# Antibody replacements against an (S)-ureidoglycine aminohydrolase cupin domain

The target is a bacterial (S)-ureidoglycine aminohydrolase cupin domain-containing protein.

Target sequence: MPVEKIVTLEQSEPVSRTSGPKPNPKSGEPFTNNVTYFDHSSGNFKAGTWDCTAGSWEHNHPKLEFCYIVEGSVKIIEEDSGVTHVYNKGDSFVVPKGTRVTWVVEEYAKKLFVSAAHLEGL

Starting antibody Fv, numbered sequentially along each chain: VH: QVQLQESGPGLVAPSQSLSITCTVSGFSLTSYGVNWVRQPPGKGLEWLGMISSSGSTFYNSALKSRLSISKDNSKSQVFLKMNSLHTDDTARYYCARYEYFTLDYWGQGTTLTVSS VL: DIVLTQSPASLSASVGETVTITCRASGNVIFLLAWYQQKQGKSPQLLVYYADKLADGVPSRFSGSGSGTQYSLKINSLQPDDFGSYYCQHLHDGRITFGGGTKLEIK

The two are predicted to dock like this:
């Protein structure tokens, strides 16, 4: 049986890279780079890095997402109430599936992420 | 078609309580929050508080001890209560719909006079 | 708590002129800055949201701009219907703050 290798984010060979401007920003011209280092064949678990330049955009999170801020800061604003969450370097948080928020990057932000779906039976 | 309409007592004595009702139409209170704002004669706008579509409440910190906001989704009504009235509470009271982190539709307002 | 300081407090101008009203925040308000117009005896009406987006039905002679702590509302080619009071507004953590207002009067 093949032995799965440990994947080290930012050192191992990426599985995929995507980059581009965020469509329909609320402010600024945010540009993102997403690098996936692990993508489980089920499609239910991904891990990688993400960074973004200044701007803001609305996002409805389709999957449960764990985030750890490695550089800069982000703000997460709940659309329903305007409640604001501020996350700086070293902070971590989880965005539940279906959460409707506005992401704000004031200058630059980089995060590690894990997205997960289909947690049935837990 | 979006409309908000305030109704209140008009004249109230000091130390009494205020109750104002905001009746809405053209949208659901389960989809949009509503804010309360007042304006004393000849003066600017003062935010009083909000009730979100999910029922969370937020208040002006200077007035929080005297304010209560609630709603009845099935009647399309939002309620503002304010205790311990002073003559300084004389103002026009508005309700307004929350959208875009702003107040996109406003009622015509109702005047409250606090006088002995 | 963010304090919004509008300037000028009052302004006289003639029809056809271009005016600029400013709103300065005591802290960074990002893009969560709005402008309202209130005509004499009427309810306020939303003009600008997200700092620079015009609300539906607002004429293009109105424009909002700014970032960080400094924001402006510009009114090109003033019309008679534009006289009244103008307020900026910020939202932070579920709470709304208004500026003190700017009264725009006919010269």
């Amino acid at each position: 049986m093949p032995v799965e290798k440990i994947v080290t984010l930012e050192q191992s060979e990426p599985v995929s890279r995507t980059s581009g401007p965020k469509p329909n920003p609320k402010s600024g011209e945010p540009f993102t780079n997403n690098v996936t280092y692990f993508d489980h064949s089920s499609g239910n678990f991904k891990a990688g890095t993400w960074d973004c330049t200044a701007g803001s955009w609305e996002h409805n999170h389709p999957k449960l997402e764990f985030c750890y801020i490695v550089e800069g800061s982000v703000k997460i604003i709940e659309e329903d109430s305007g409640v604001t969450h501020v996350y700086n370097k070293g902070d971590s948080f989880v965005v539940p599936k279906g959460t409707r928020v506005t992401w704000v990057v004031e200058e630059y932000a980089k995060k590690l992420f894990v997205s997960a779906a289909h947690l049935e039976g837990l | 078609q979006v409309q908000l309409q305030e109704s209140g007592p008009g004249l109230v004595a000091p130390s009494q309580s205020l109750s104002i009702t905001c009746t809405v139409s053209g949208f659901s209170l389960t989809s949009y929050g509503v804010n309360w704002v007042r304006q004393p004669p000849g003066k600017g706008l003062e935010w009083l508080g909000m009730i979100s579509s999910s029922g969370s409440t937020f208040y002006n910190s200077a007035l929080k001890s005297r304010l209560s906001i609630s709603k009845d989704n099935s009647k399309s009504q939002v309620f503002l209560k304010m205790n311990s009235l002073h003559t300084d509470d004389t103002a026009r009271y508005y309700c307004a719909r929350y959208e875009y982190f702003t107040l996109d539709y406003w009622g015509q307002g109702t005047t409250l006079t606090v006088s002995s | 708590d963010i304090v919004l300081t509008q300037s000028p407090a009052s302004l006289s101008a003639s029809v056809g002129e271009t005016v600029t009203i400013t709103c300065r925040a005591s802290g960074n308000v990002i893009f969560l800055l709005a402008w309202y117009q209130q005509k004499q005896g009427k309810s306020p009406q939303l003009l600008v949201y997200y700092a620079d987006k015009l609300a539906d039905g607002v004429p293009s002679r109105f424009s909002g701009s700014g970032s960080g702590t400094q924001y402006s509302l510009k009114i090109n080619s003033l019309q008679p219907d534009d006289f009244g009071s103008y307020y900026c507004q910020h939202l932070h953590d579920g709470r709304i703050t208004f500026g003190g207002g700017t009264k725009l009067e006919i010269k």

All structures and binding outcomes here are computed predictions, and none has been measured in an assay.

## Light-chain N to Y at position 28 and F to S at position 31

Q: In CDR-L1, N28 hydrogen-bonds to target E106, and F31 rests against target K26, S27, S56 and T102. How does replacing both fare?

A: The variant ranks far worse than the start, which remains the working design. The model cannot place it reliably. Losing a broad aromatic surface, a polar contact or both may be responsible.

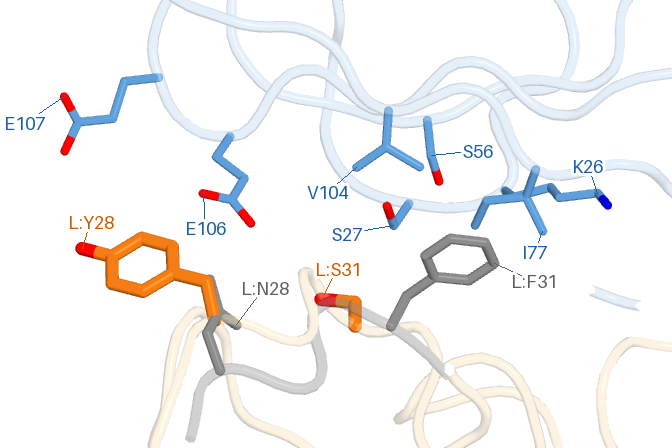
Light-chain F to S at position 31 and N to Y at position 28 near target K26, S27 and E106, with old side chains gray, new ones orange and target residues blue. Only one of the repeated predictions is pictured each time, with dashes for its possible hydrogen bonds; the discussion ignores those that don't recur across predictions.

## Heavy-chain S to D at position 56 and Y to S at position 100, light-chain D to N at position 93

Q: Heavy-chain S56 and Y100 make no steady target contact, while light-chain D93 hydrogen-bonds to the backbone of target T84. What do these replacements do?

A: They are predicted to be severely damaging and are dropped. No dependable pose emerges, and the old contacts do not reveal why.

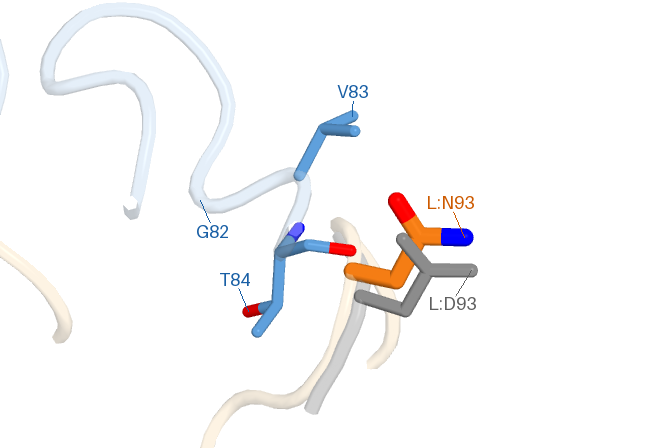
Light-chain D to N at position 93, overlaid on the earlier pose beside target G82, V83 and T84.

## Heavy-chain Y to T at position 98, light-chain I to G at position 30

Q: Heavy-chain Y98 touches target S81 and hydrogen-bonds to the target's G82 backbone; light-chain I30 lies against target K75 and V104. What happens with smaller residues?

A: Predicted binding diminishes sharply, so the working design stands. The pose becomes uncertain, plausibly because both replacements remove packing surface.

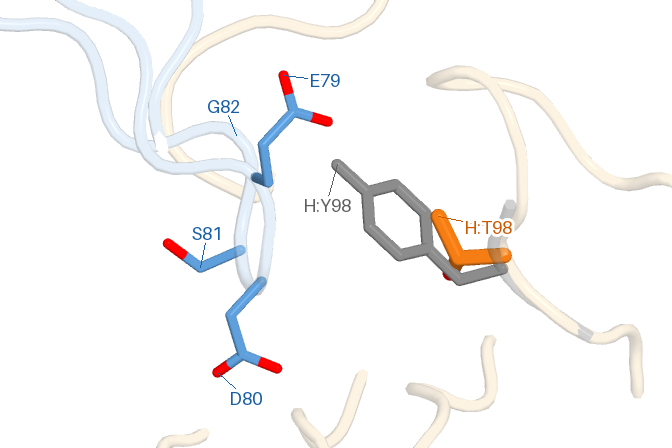
Heavy-chain Y to T at position 98, overlaid on the earlier pose near target S81 and G82.

## Heavy-chain S to R at position 54, light-chain D to N at position 93

Q: Heavy-chain S54 hydrogen-bonds to target D80, and light-chain D93 to the target's T84 backbone. How do arginine and asparagine compare?

A: The pair is predicted to be tolerated, ranking about level, and is not adopted. Heavy-chain R54 leans against D80 without the hydrogen bond. Light-chain N93 keeps the T84 bond and adds a backbone bond to target G82. Its charge therefore seems dispensable, which points to the heavy-chain replacements in the earlier variant carrying N93.

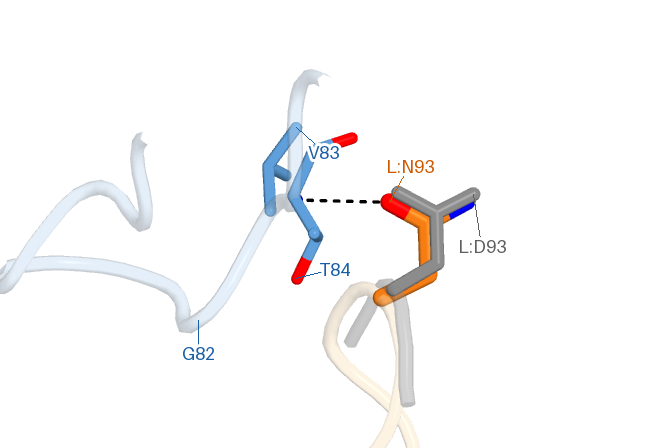
Light-chain D to N at position 93 beside target G82, V83 and T84.

## Heavy-chain Y to R at position 100, light-chain I to K at position 30

Q: Heavy-chain Y100 has no steady target partner, and light-chain I30 touches target K75 and V104. What do two positive charges bring?

A: The modelled interface deteriorates greatly, and both are set aside. No reliable placement is found. Lysine may sit poorly beside the target's positive K75 and nonpolar V104, though its effect is not isolated.

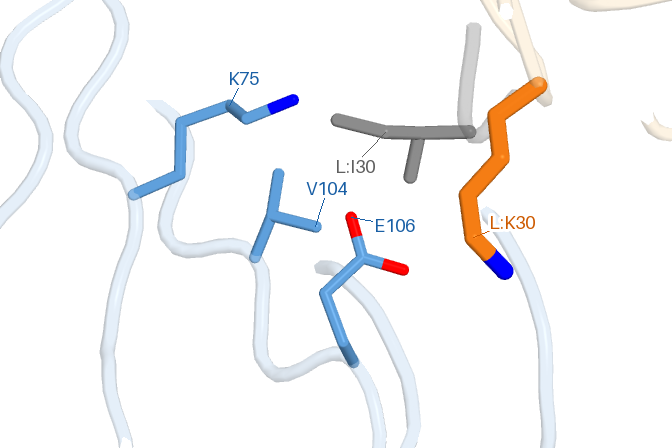
Light-chain I to K at position 30 near target K75, V104 and E106.

## Light-chain N to Q at position 28 and L to W at position 91

Q: N28 hydrogen-bonds to target E106, and L91 in CDR-L3 sits against target G82. How do larger residues fare?

A: This variant ranks much worse and is discarded. Its pose is unresolved. Tryptophan may crowd G82, or the longer glutamine may misplace its amide.

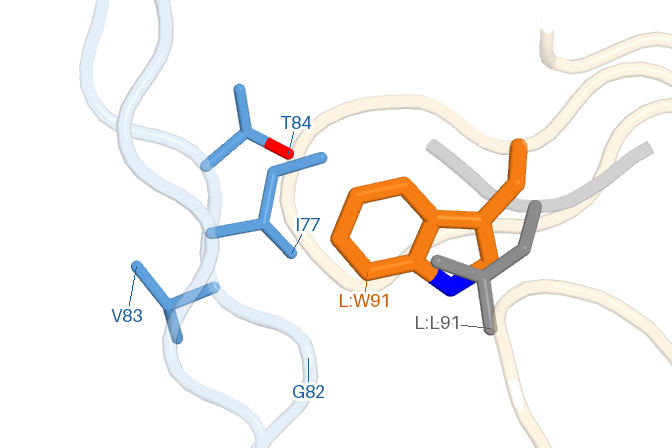
Light-chain L to W at position 91 near target I77, G82 and T84.

## Heavy-chain F to E at position 101

Q: F101 in CDR-H3 contacts target I77, E79, G82 and T102. What does glutamate do here?

A: It is predicted to be highly damaging and is not kept. The model finds no convincing pose, probably because a nonpolar ring gives way to a negative charge beside target E79.

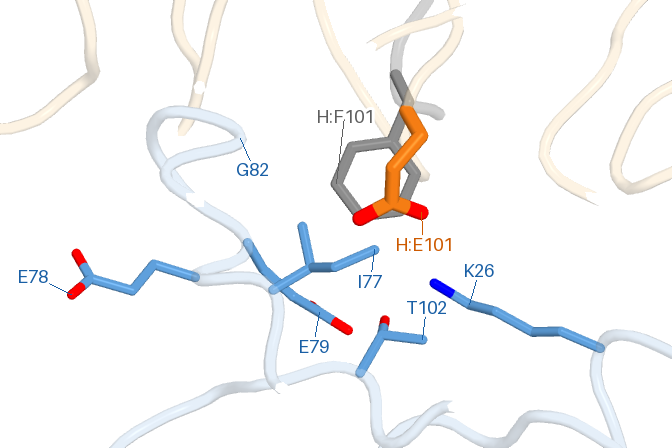
Heavy-chain F to E at position 101 among target I77, E79, G82 and T102.

## Heavy-chain F to N at position 58 and Y to R at position 100, light-chain I to L at position 30

Q: Heavy-chain F58 covers target S81 and V83, heavy-chain Y100 lacks steady target contact, and light-chain I30 meets target K75 and V104. How does this combination rank?

A: It ranks better and becomes the working design. Heavy-chain N58 only grazes S81 and V83, R100 has no steady partner, and light-chain L30 rests against target E106. Heavy-chain Y98 trades its contacts with target S81 and G82 for a hydrogen bond to the target's E79 backbone. No single replacement can be credited, but R100's presence here suggests that light-chain K30 caused the earlier loss.

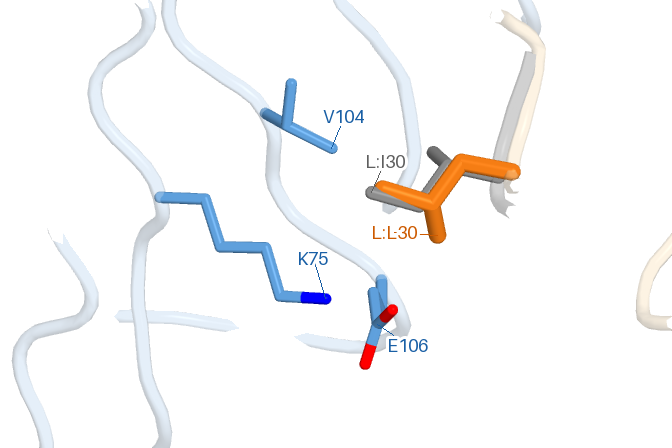
Light-chain I to L at position 30 near target K75, V104 and E106.

## Light-chain L to I at position 30 and D to N at position 93

Q: L30 touches target E106, and D93 bonds to the target's T84 backbone. What follows from replacing them?

A: Predicted binding is essentially unchanged, and the working design stays. I30 returns to target K75 and V104, while N93 holds the T84 bond. Either branched nonpolar residue appears to suit position 30.

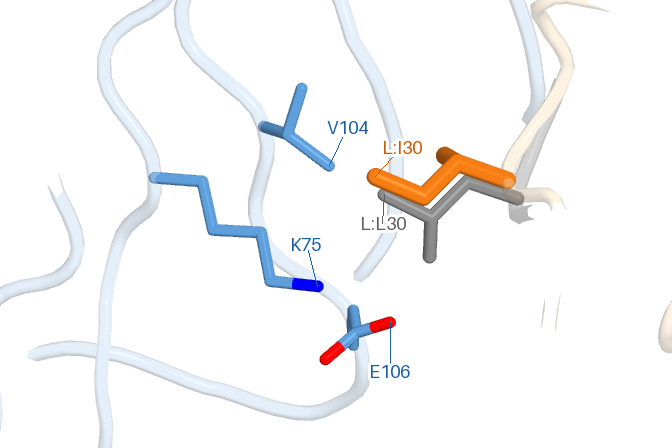
Light-chain L to I at position 30 near target K75, V104 and E106.

## Light-chain L to I at position 32 and G to L at position 94

Q: L32 brushes target I77, and G94 forms a backbone-to-backbone hydrogen bond with target G82. What is the effect of these replacements?

A: They are predicted to diminish binding greatly and are rejected. The placement is uncertain. A side chain at position 94 may obstruct the close backbone approach, although I32 could contribute.

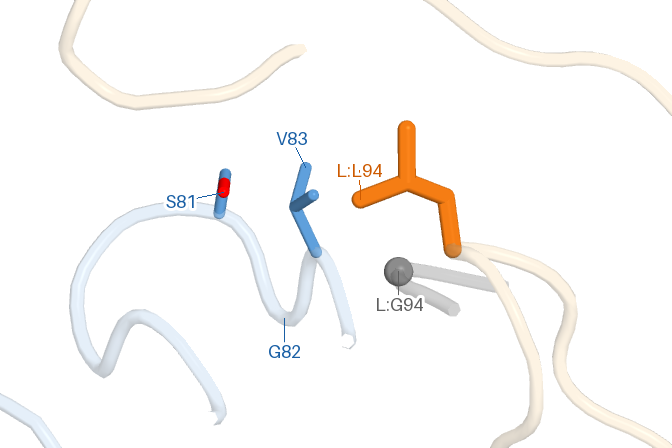
Light-chain G to L at position 94 beside target S81, G82 and V83.

## Heavy-chain S to F at position 52 and Y to H at position 98

Q: S52 in CDR-H2 touches and hydrogen-bonds to target D80, while Y98 bonds to the target's E79 backbone. How does the pair fare?

A: The variant ranks far worse, leaving the working design in place. No trustworthy pose results. Phenylalanine at 52 lacks serine's hydroxyl and may crowd D80; histidine's share is unclear.

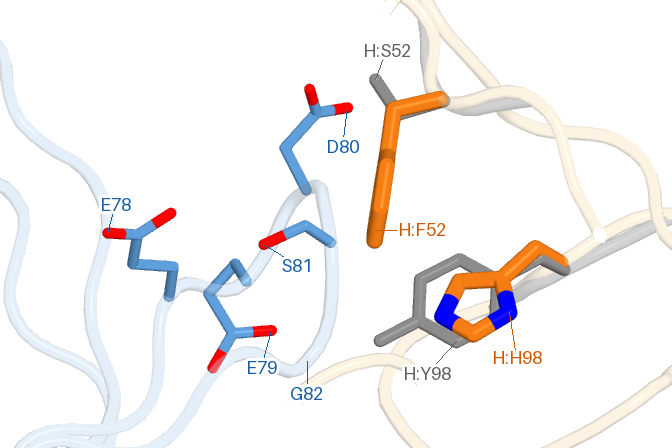
Heavy-chain Y to H at position 98 and S to F at position 52, overlaid on the earlier pose near target E79, D80 and S81.

## Heavy-chain Y to F at position 98

Q: Y98 hydrogen-bonds to the target's E79 backbone. What happens without its hydroxyl?

A: The replacement is predicted to be advantageous and joins the working design. F98 settles against target S81, as does heavy-chain S52. The ring's fit seems to matter more than the hydrogen bond.

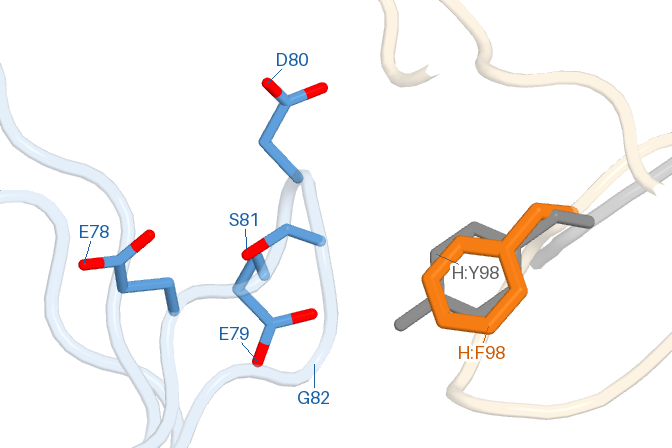
Heavy-chain Y to F at position 98 beside target E79, D80 and S81.

## Heavy-chain F to L at position 98, light-chain G to H at position 94

Q: Heavy-chain F98 lies against target S81, and light-chain G94 pairs with the target's G82 backbone. How do leucine and histidine compare?

A: The modelled interface deteriorates severely, so neither is retained. The pose is no longer well defined. Losing the ring, filling the space beside glycine, or both could explain this.

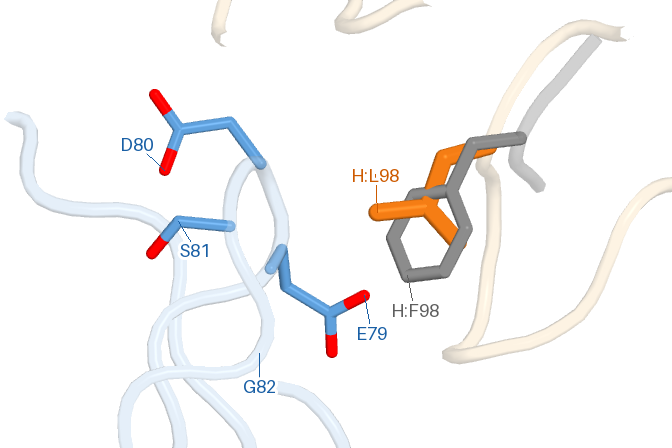
Heavy-chain F to L at position 98 near target D80, S81 and G82.

## Light-chain V to A at position 29 and A to E at position 55

Q: Neither V29 in CDR-L1 nor A55 in CDR-L2 steadily contacts the target. What does replacing them do?

A: Together they are predicted to boost binding, and both enter the working design. Neither new residue makes steady contact, but light-chain N28 regains its bond to target E106, and light-chain F31 its contact with target T102. A subtle repositioning of CDR-L1 is one possible cause.

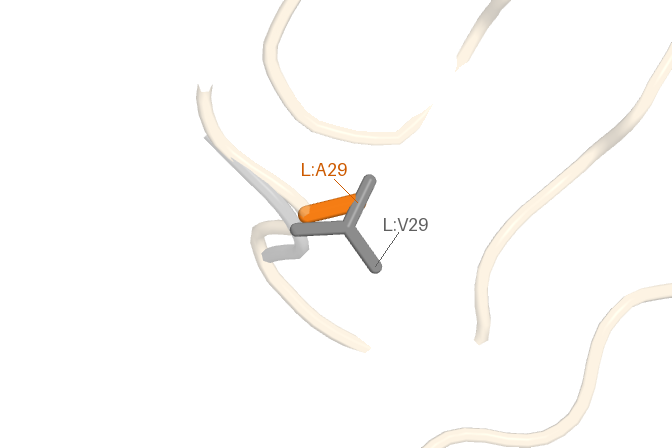
Light-chain V to A at position 29, with no target residue close enough to draw.

## Heavy-chain F to M at position 101

Q: F101 spans target I77, E79, G82 and T102. How does methionine fare there?

A: It ranks worse and is not adopted. M101 keeps I77 and E79 but loses G82 and T102, suggesting that a flexible nonpolar chain covers this patch less fully than a flat ring.

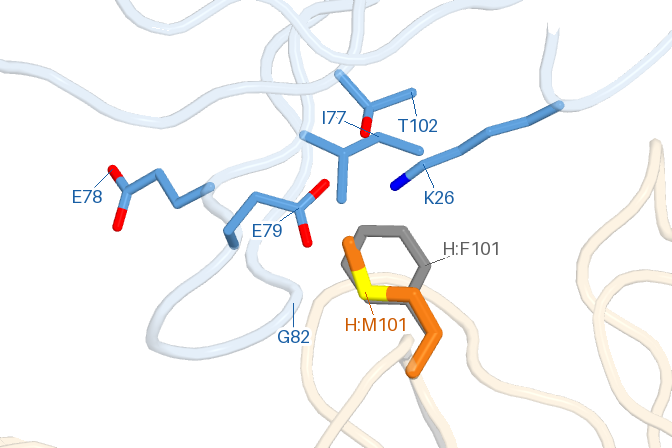
Heavy-chain F to M at position 101 among target I77, E79, G82 and T102.

## Light-chain L to S at position 91

Q: L91 rests against target G82. What does serine do in its place?

A: Predicted binding falls steeply, so leucine stays. S91 makes no steady target contact, and light-chain F31 and L32 both lose target I77. Leucine probably supports this neighbouring packing as well as its own.

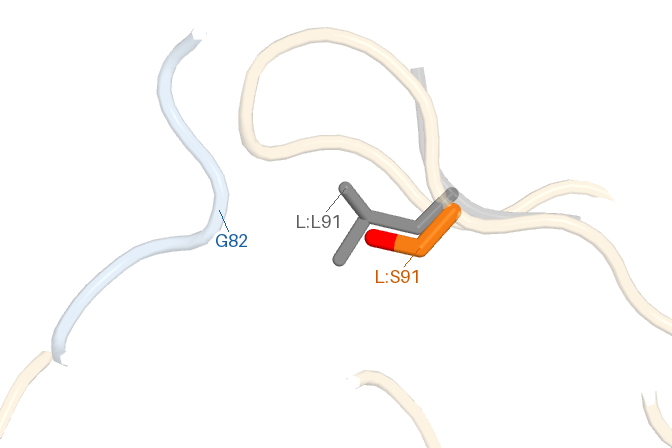
Light-chain L to S at position 91 beside target G82.

## Heavy-chain S to P at position 53 and F to D at position 101, light-chain G to K at position 94

Q: Heavy-chain S53 bonds to target D80 through backbone and side chain; heavy-chain F101 covers target I77, E79, G82 and T102; light-chain G94 pairs with the G82 backbone. How does replacing all three rank?

A: Far worse, and the working design is unchanged. The model settles on no reliable pose. Any of them could be responsible: proline removes hydrogen-bond donors, aspartate brings negative charge near E79, and lysine adds bulk near G82.

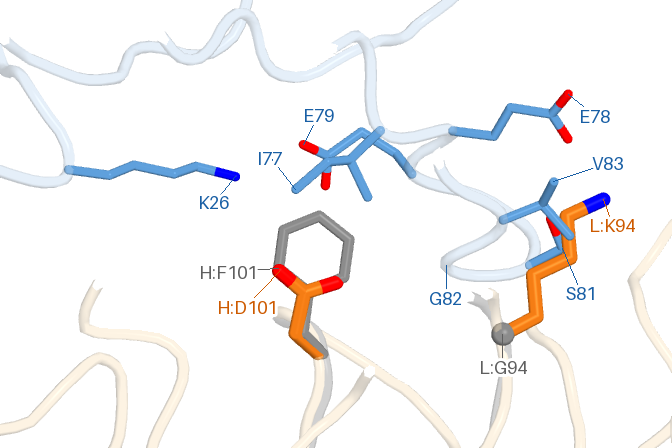
Heavy-chain F to D at position 101 and light-chain G to K at position 94, overlaid on the earlier pose near target I77, E79 and G82.

## The final design

The best design overall carries heavy-chain N58, F98 and R100 with light-chain A29, L30 and E55. It ranks far better than the start, with a confidently predicted interface.

Final sequence: VH: QVQLQESGPGLVAPSQSLSITCTVSGFSLTSYGVNWVRQPPGKGLEWLGMISSSGSTNYNSALKSRLSISKDNSKSQVFLKMNSLHTDDTARYYCARFERFTLDYWGQGTTLTVSS VL: DIVLTQSPASLSASVGETVTITCRASGNALFLLAWYQQKQGKSPQLLVYYADKLEDGVPSRFSGSGSGTQYSLKINSLQPDDFGSYYCQHLHDGRITFGGGTKLEIK

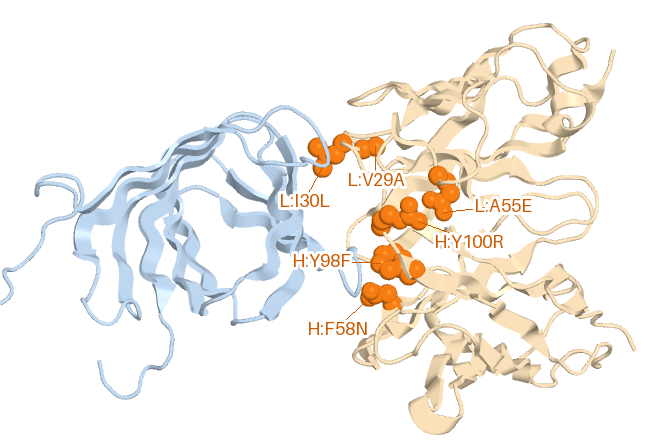
The final complex, with the target pale blue, the binder pale orange and side chains that differ from the start as orange spheres.

## What the predictions favor against this target

The modelled interface centres on the target's E79–S81 loop and the adjoining strand residues I77 and G82. The clearest preferences come from single replacements: phenylalanine at heavy-chain 101 over I77 and T102, phenylalanine at heavy-chain 98 against D80 and S81, and leucine at light-chain 91 against G82.

Other preferences rest on contacts and combined replacements. Heavy-chain serines 52 to 54 supply hydrogen bonds to target D80, although arginine appears tolerated at 54. In the light chain, the predictions favor G94 for backbone pairing with target G82, D or N at 93 for target T84, N28 for target E106, and L or I at 30. Light-chain F31 and Y50 cover target K26, with F31 also reaching I77 and T102.

The predictions argue against acidic residues at heavy-chain 101 and serine at light-chain 91. Less certainly, they discourage bulk at heavy-chain 52 or light-chain 94, and glycine or lysine at light-chain 30.